A nanobody against a halobacterial output domain

The surface this nanobody covers is the exposed edge of a beta strand and the largely hydrophobic patch between that strand and a neighbouring helix. It belongs to a halobacterial output domain-containing protein from Haloarculaceae.

Target sequence: MRTRSMGEPQSASQAVVEAVAARAGVDPLELETPLYDAIDPDELDALLEGTNRGGRSPVEVTLRYNGYMVTVDGDLTVTITE

Starting nanobody: QVQLVESGGGLVQAGGSLRLSCAASGIIVADNAMAWYRQDPGKQRALVARINPSGEIDYDDSVKGRFTISRDNAKNTVHLQMNSLKPEDTAVYYCNAEDEHRELMYWGQGTQVTVSS

The predicted pose of the binder on its target:
């Protein structure tokens, strides 16, 4: 199985961790709390996986993670509001 | 799995009324805090109305007496009745669900409300 062609996050959980680590200025492994304390990563990924209906999941999810309020959508765009 | 689908937005003259609906699936309206938020261009989403599982309701001061949030547990829907609309009520309105157990919020895609003078 090959890696994804974009070199960017391929799942909502990966996108969230990477965006928060970047905002905090640390390596993802240095974040104080793991994502699973906020949400099951597999559940988050399943909620936001796209459909063959031509695109993005219609839902956005907001969670509190490592002191940030984090919103992620079906396009894997992450917005941090705190 | 979780979906929130808003409907009922549109163009209305000042003084008019609209009824927004939010059809939920994958989440039980009766068991979660449900809310309507609005978003103005370039601003964060702001609370308009919230109803808790207990039935306790909270409104932003700017809409008290004009807007009413309600839910229909049998249809798993939430509504926002918007009366006496003003041009300043123009915004995209979002249905929001807060799963208190998991401390998660879900958002729909939003529905545009435009109030002309």
């Amino acid at each position: 199985m090959r890696t994804r062609s974009m070199g960017e996050p391929q799942s909502a959980s990966q996108a969230v961790v990477e965006a928060v680590a970047a905002r905090a200025g640390v390596d993802p492994l240095e974040l104080e709390t793991p994502l699973y304390d906020a949400i099951d990563p597999d559940e988050l990924d399943a909620l936001l996986e796209g459909t063959n209906r031509g695109g993005r999941s219609p839902v956005e999810v907001t969670l509190r993670y490592n002191g940030y309020m984090v919103t992620v959508d079906g396009d894997l765009t992450v917005t941090i509001t705190e | 799995q979780v979906q929130l689908v808003e409907s009922g937005g549109g163009l209305v003259q000042a003084g008019g009324s609209l009824r927004l609906s939010c059809a939920a699936s994958g989440i039980i309206v009766a068991d979660n805090a449900m809310a309507w938020y609005r978003q103005d261009p370039g601003k964060q989403r702001a609370l308009v109305a919230r109803i808790n599982p207990s039935g306790e309701i909270d409104y932003d001061d700017s809409v008290k007496g004009r807007f009413t949030i309600s839910r229909d547990n049998a249809k798993n829907t939430v509504h926002l009745q918007m009366n006496s609309l003003k041009p300043e009520d123009t915004a995209v309105y979002y249905c929001n669900a807060e799963d208190e157990h998991r401390e998660l919020m879900y958002w729909g895609q939003g529905t545009q409300v435009t109030v002309s003078s």

Residues are numbered sequentially along each chain, without an antibody numbering scheme. Every structure and every verdict on binding here comes from computation, not measurement.

At the start, the binder's Met105 and Trp107 form backbone hydrogen bonds with the target's Thr62 and Glu60. In CDR3, Leu104 rests against target Ile39 and Leu63, Tyr106 covers target Leu47, Val59 and Val61, and Arg102 forms a salt bridge with target Glu43. All mutations are in the binder, and each mutant is compared with the parent sequence, the best design so far.

What does L104F do? Result: the modelled interaction gets much weaker. The contacts of Leu104 with target Ile39 and Leu63 give way to an uncertain binding position. A rigid aromatic ring may fit this patch less well than an aliphatic chain.

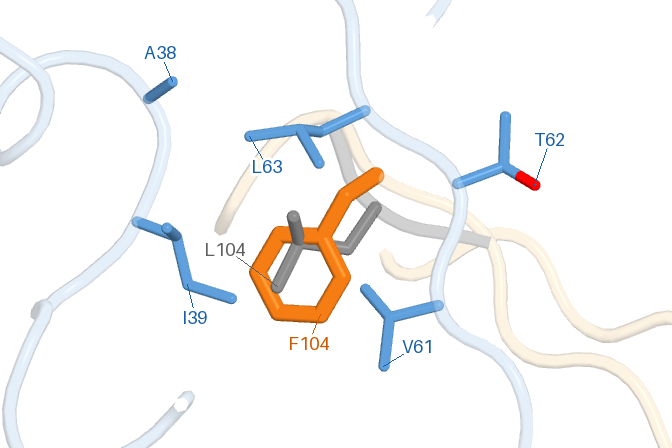
L104F beside target Ala38, Ile39, Val61, Thr62 and Leu63, with the old side chain gray, the new one orange and the target's residues blue. Here and below, any dashes link polar atoms that lie close in one sampled model; the text goes by what most predictions agree on, which may be fewer bonds.

How does I28T/R102Q fare? Result: it ranks lower, and the complex cannot be modelled reliably. Binder Ile28 has no steady contact, while Gln102 lacks the charge for a salt bridge to target Glu43. That loss is a plausible cause, though the pair does not isolate it.

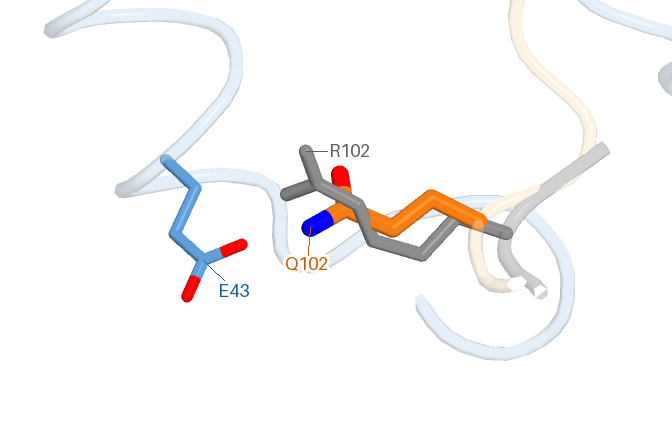
R102Q with target Glu43.

And R102A/Y106K? Result: this is expected to hurt badly, and no dependable placement emerges. Alanine cannot reach target Glu43, and lysine brings a charge where tyrosine covers the target's hydrophobic Leu47, Val59 and Val61. Either could contribute.

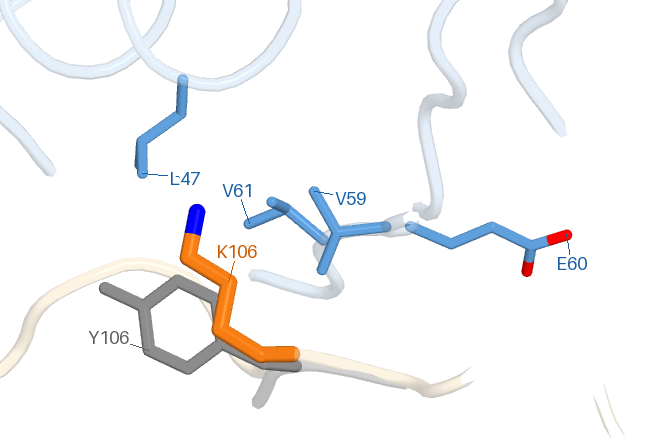
Y106K, laid onto the earlier design's pose, with target Leu47, Val59, Glu60 and Val61.

What about I28L/S54G/E103T? Result: the modelled interaction weakens, and the binder's position becomes uncertain. Binder residues 28 and 54 make no steady contact in the parent sequence, and Glu103 only grazes target Thr62, Leu63 and Arg64, so the contacts do not explain the drop.

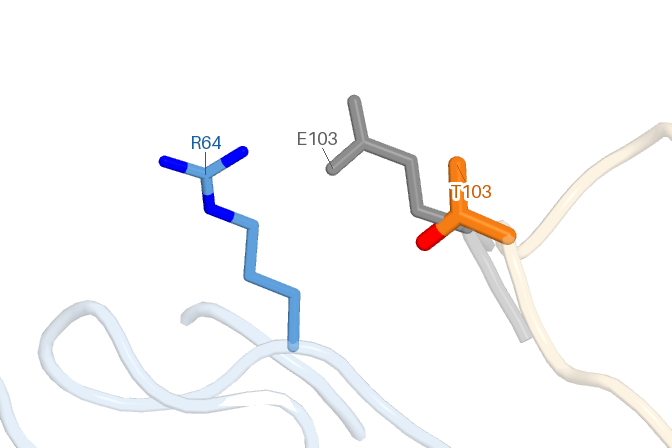
E103T with target Arg64.

What happens with R102F? Result: the mutant ranks lower, without a trustworthy model of the complex. Phenylalanine offers neither charge nor hydrogen bonds to target Glu43, which suggests that this acidic spot prefers a polar partner.

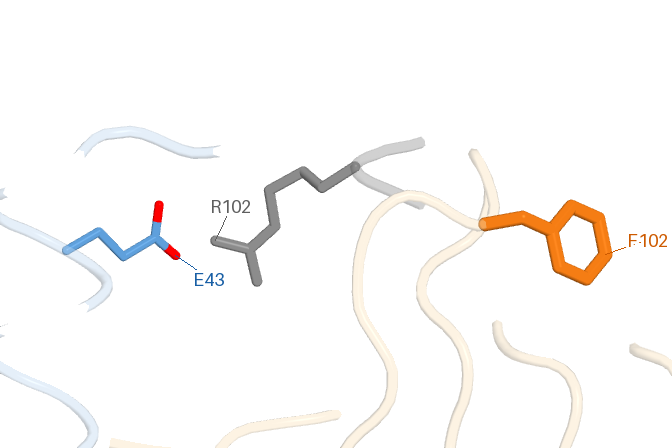
R102F, laid onto the earlier design's pose, with target Glu43.

How does R102Q/E103R/Y106I compare? Result: the modelled interaction gets stronger, and this becomes the parent sequence. Gln102 lies against target Glu43 without the salt bridge, and Arg103 brushes target Leu63. Ile106 keeps target Leu47 and Val59 but gives up Val61, which binder Leu104 now reaches. Binder Met105 loses its packing against target Thr62. The salt bridge is evidently dispensable in this combination, but no single mutation can take the credit.

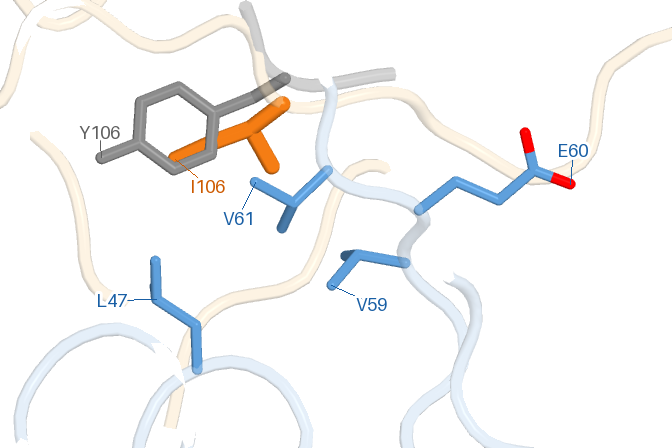
Y106I with target Leu47, Val59, Glu60 and Val61.

What follows from L104A? Result: it is expected to hurt. Leucine sits against target Ile39 and Val61, whereas alanine only skims them and their neighbours, probably leaving the patch underfilled. Binder Gln109 also loses its contact with target Pro58.

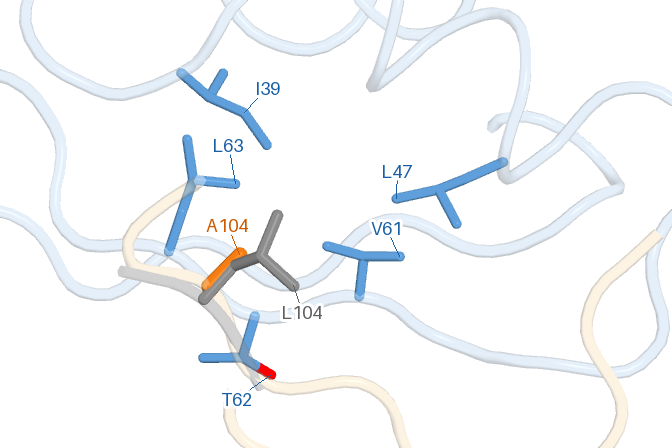
L104A with target Ile39, Leu47, Val61, Thr62 and Leu63.

What does I28T do alone? Result: the ranking is essentially unchanged, and the parent sequence stays. Neither side chain makes steady contact. This hints that R102Q lay behind the earlier drop with I28T/R102Q, although the background has since changed.

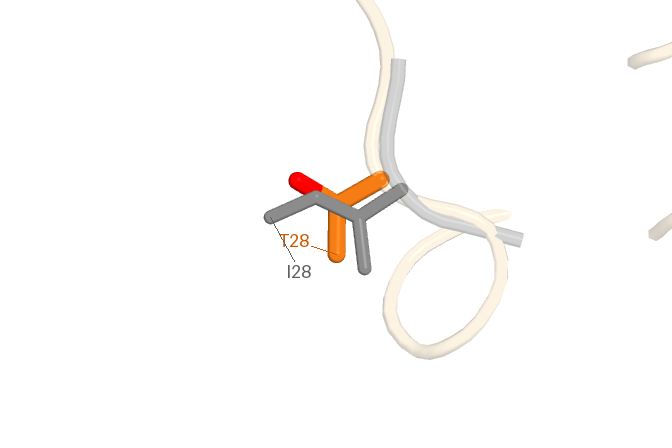
I28T, with no target residue close enough to be drawn.

And L104V? Result: the modelled interaction holds about level, so the mutation is not kept. Valine retains target Ile39 and Val61 and adds Leu63, while binder Gln1 meets target Thr51. Here a smaller branched chain seems sufficient.

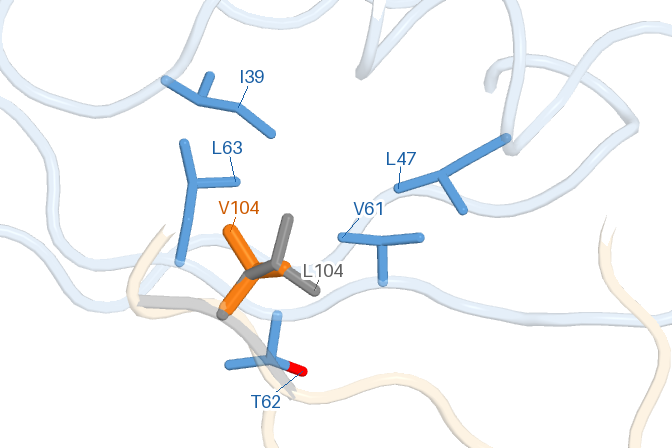
L104V with target Ile39, Leu47, Val61, Thr62 and Leu63.

Where does E56S/L104M land? Result: it ranks higher and becomes the parent sequence. Met104 keeps target Ile39 and Val61 and extends to Glu43, Leu44 and Leu47 on the helix. Binder position 56 makes no steady contact before or after. Methionine's flexible reach is the likelier explanation, though the mutations are not tested separately.

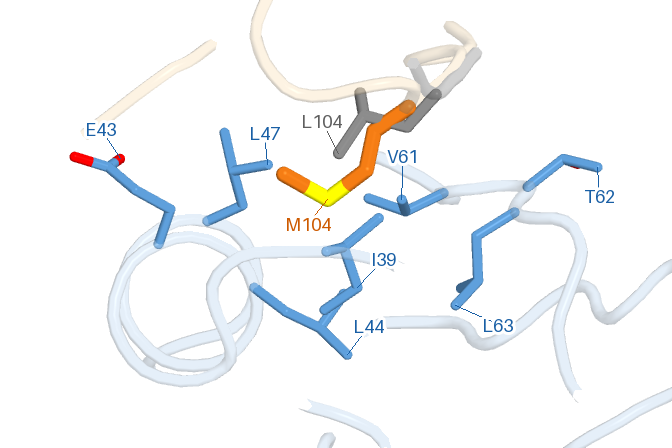
L104M with target Ile39, Glu43, Leu44, Leu47, Val61, Thr62 and Leu63.

What comes of Q102Y/M104V/M105V? Result: the modelled interaction is far weaker, with no reliable placement. Tyrosine brings a ring to target Glu43, valine at 104 probably cannot match methionine's reach, and valine at 105 adds branching beside the backbone bond to target Thr62. Val104 is tolerated in an earlier background, so it need not be the main cause.

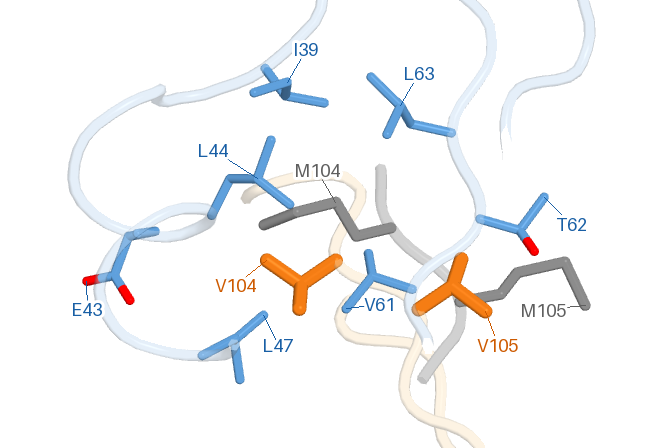
M104V and M105V, laid onto the earlier design's pose, with target Ile39, Glu43, Leu44, Leu47, Val61, Thr62 and Leu63.

How about R103F/I106Y? Result: it ranks far lower, and where the binder sits is unclear. Arg103 only lightly touches the target, while Ile106 lies on target Leu47 and Val59. Tyrosine serves at 106 in the starting design, but might now compete with binder Met104 for target Leu47 and Val61. Phe103 could equally be responsible.

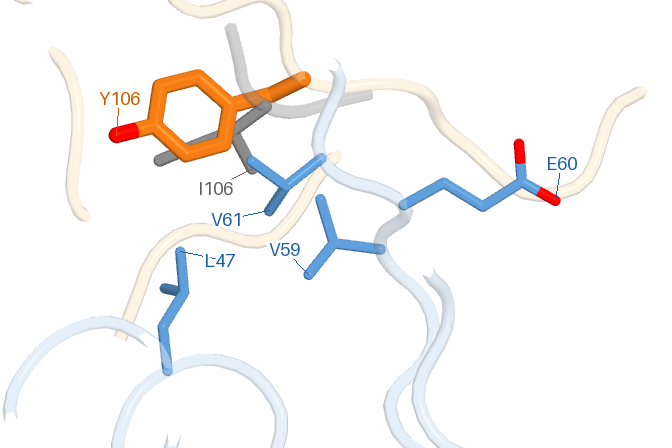
I106Y with target Leu47, Val59, Glu60 and Val61.

What does M104F/M105Q do? Result: it is expected to hurt. Gln105 preserves the backbone bond to target Thr62. Phe104 keeps most of methionine's contacts but trades target Leu44 for Leu63, and binder Arg103 settles against target Ala38. A poorer fit of the ring would agree with L104F, though Gln105 may share the cost.

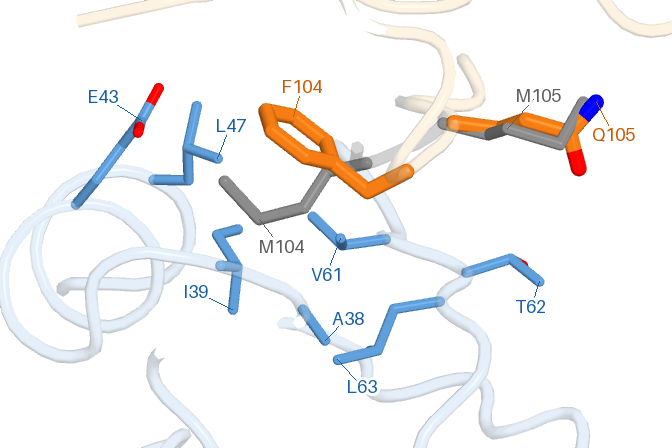
M104F and M105Q with target Ala38, Ile39, Glu43, Leu47, Val61, Thr62 and Leu63.

And I106T? Result: the modelled interaction weakens sharply, and the binding position is no longer well defined. Threonine is branched like isoleucine but smaller and polar, so target Leu47 and Val59 appear to need a larger hydrophobic cover.

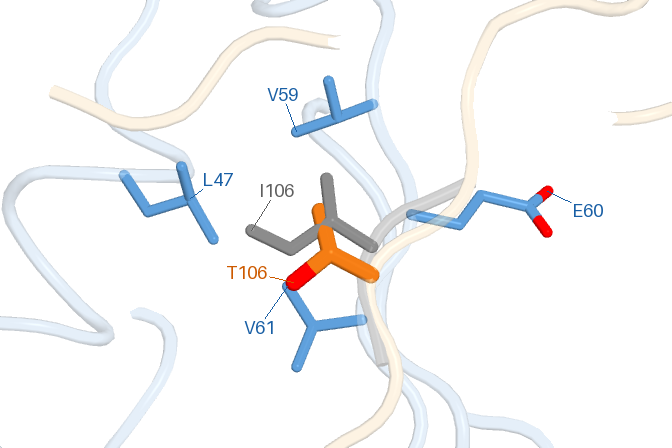
I106T with target Leu47, Val59, Glu60 and Val61.

What is the effect of E98D? Result: it is expected to help, and it enters the parent sequence. Neither side chain has a steady target contact, so contacts do not explain the gain. The shorter acid might influence the shape of CDR3.

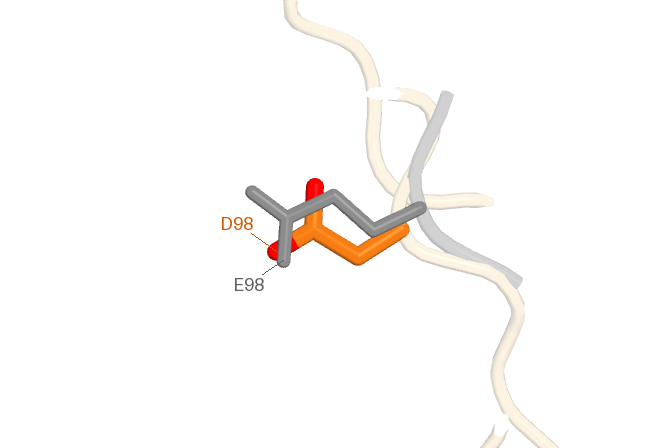
E98D, with no target residue close enough to be drawn.

How does A30G fare? Result: the ranking hardly moves, and the parent sequence stands. This CDR1 position makes no steady contact with or without its methyl group.

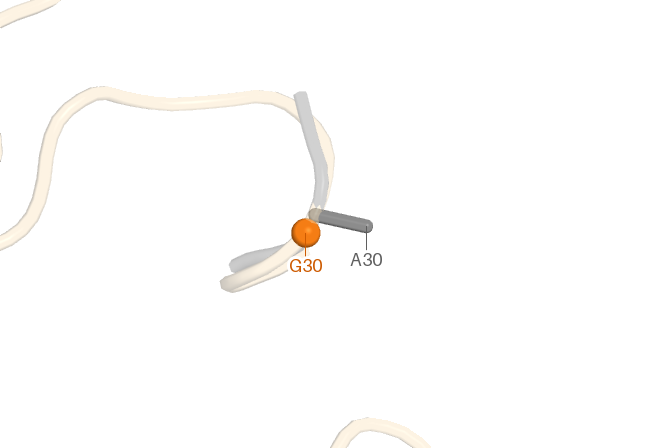
A30G, with no target residue close enough to be drawn.

What about R103F/M104S? Result: the mutant ranks much lower and cannot be placed with confidence. In the current parent sequence, Arg103 rests on target Ala38 and hydrogen bonds to the backbone of Asp37 and Ala38, bonds that a phenylalanine side chain cannot make. Small, polar serine is also unlikely to replace Met104 on the hydrophobic patch. Both losses may matter.

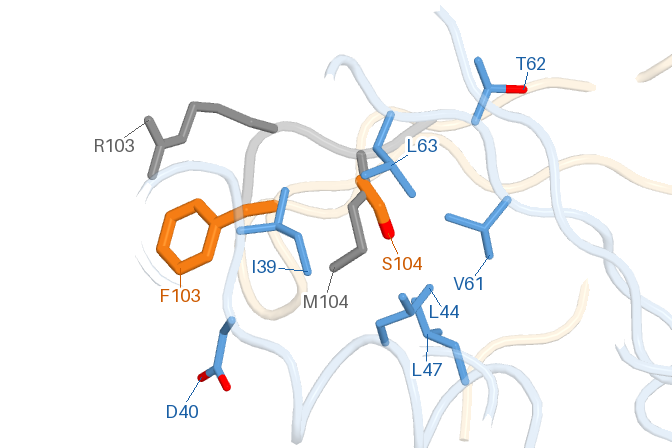
R103F and M104S, laid onto the earlier design's pose, with target Ile39, Asp40, Leu44, Leu47, Val61, Thr62 and Leu63.

What does N52D bring? Result: the modelled interaction is about the same, and the mutation is left behind. This CDR2 position has no steady target contact, whether neutral or charged.

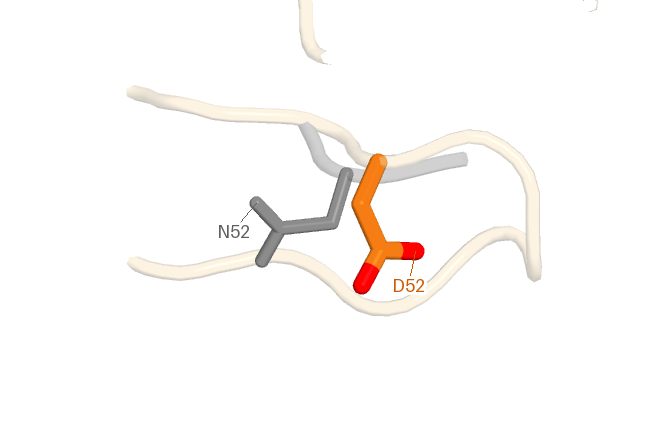
N52D, with no target residue close enough to be drawn.

The best design overall carries E56S/E98D/R102Q/E103R/L104M/Y106I. It ranks far higher than the start, and its interface is predicted with confidence.

Final nanobody: QVQLVESGGGLVQAGGSLRLSCAASGIIVADNAMAWYRQDPGKQRALVARINPSGSIDYDDSVKGRFTISRDNAKNTVHLQMNSLKPEDTAVYYCNADDEHQRMMIWGQGTQVTVSS

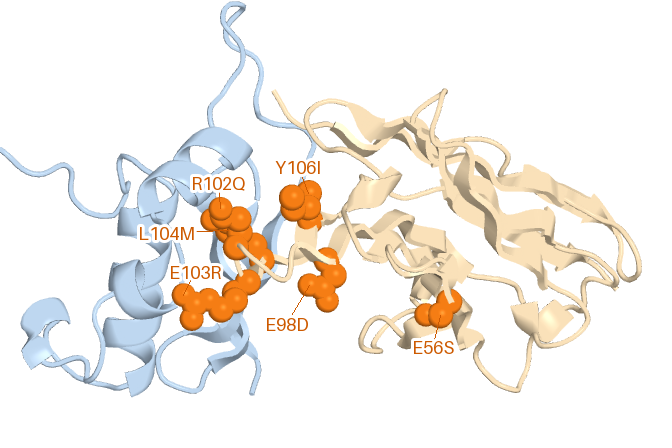
The final complex, with the target pale blue, the binder pale orange and side chains that differ from the start as orange spheres.

So what does this target want? The predictions favor a binder that pairs with the strand edge, through backbone bonds from binder residues 105 and 107 to target Thr62 and Glu60, and fills the hydrophobic patch beside it. The framework supports this arrangement: Arg45 forms a salt bridge with target Glu60, Val2 meets target Leu47, and Gln3 and Gln109 meet target Pro58. These framework positions are never varied.

At binder position 104, the predictions favor an aliphatic chain, with the flexible methionine of the best design spanning target Ile39, Val61 and the helix. At 106 they favor a substantial hydrophobic side chain over target Leu47 and Val59, isoleucine when paired with Met104. Polar residues suit the rim: glutamine at 102 beside target Glu43, together with arginine at 103 toward the backbone of target Asp37 and Ala38. Aspartate is preferred to glutamate at 98, for reasons unknown.

The predictions argue against alanine or phenylalanine at 104, small polar residues at 106 and phenylalanine at 102. Serine at 104, lysine at 106, tyrosine at 102 and phenylalanine at 103 are also suspect, though they appear only in combinations. The single mutations tried in CDR1 and CDR2 make little predicted difference.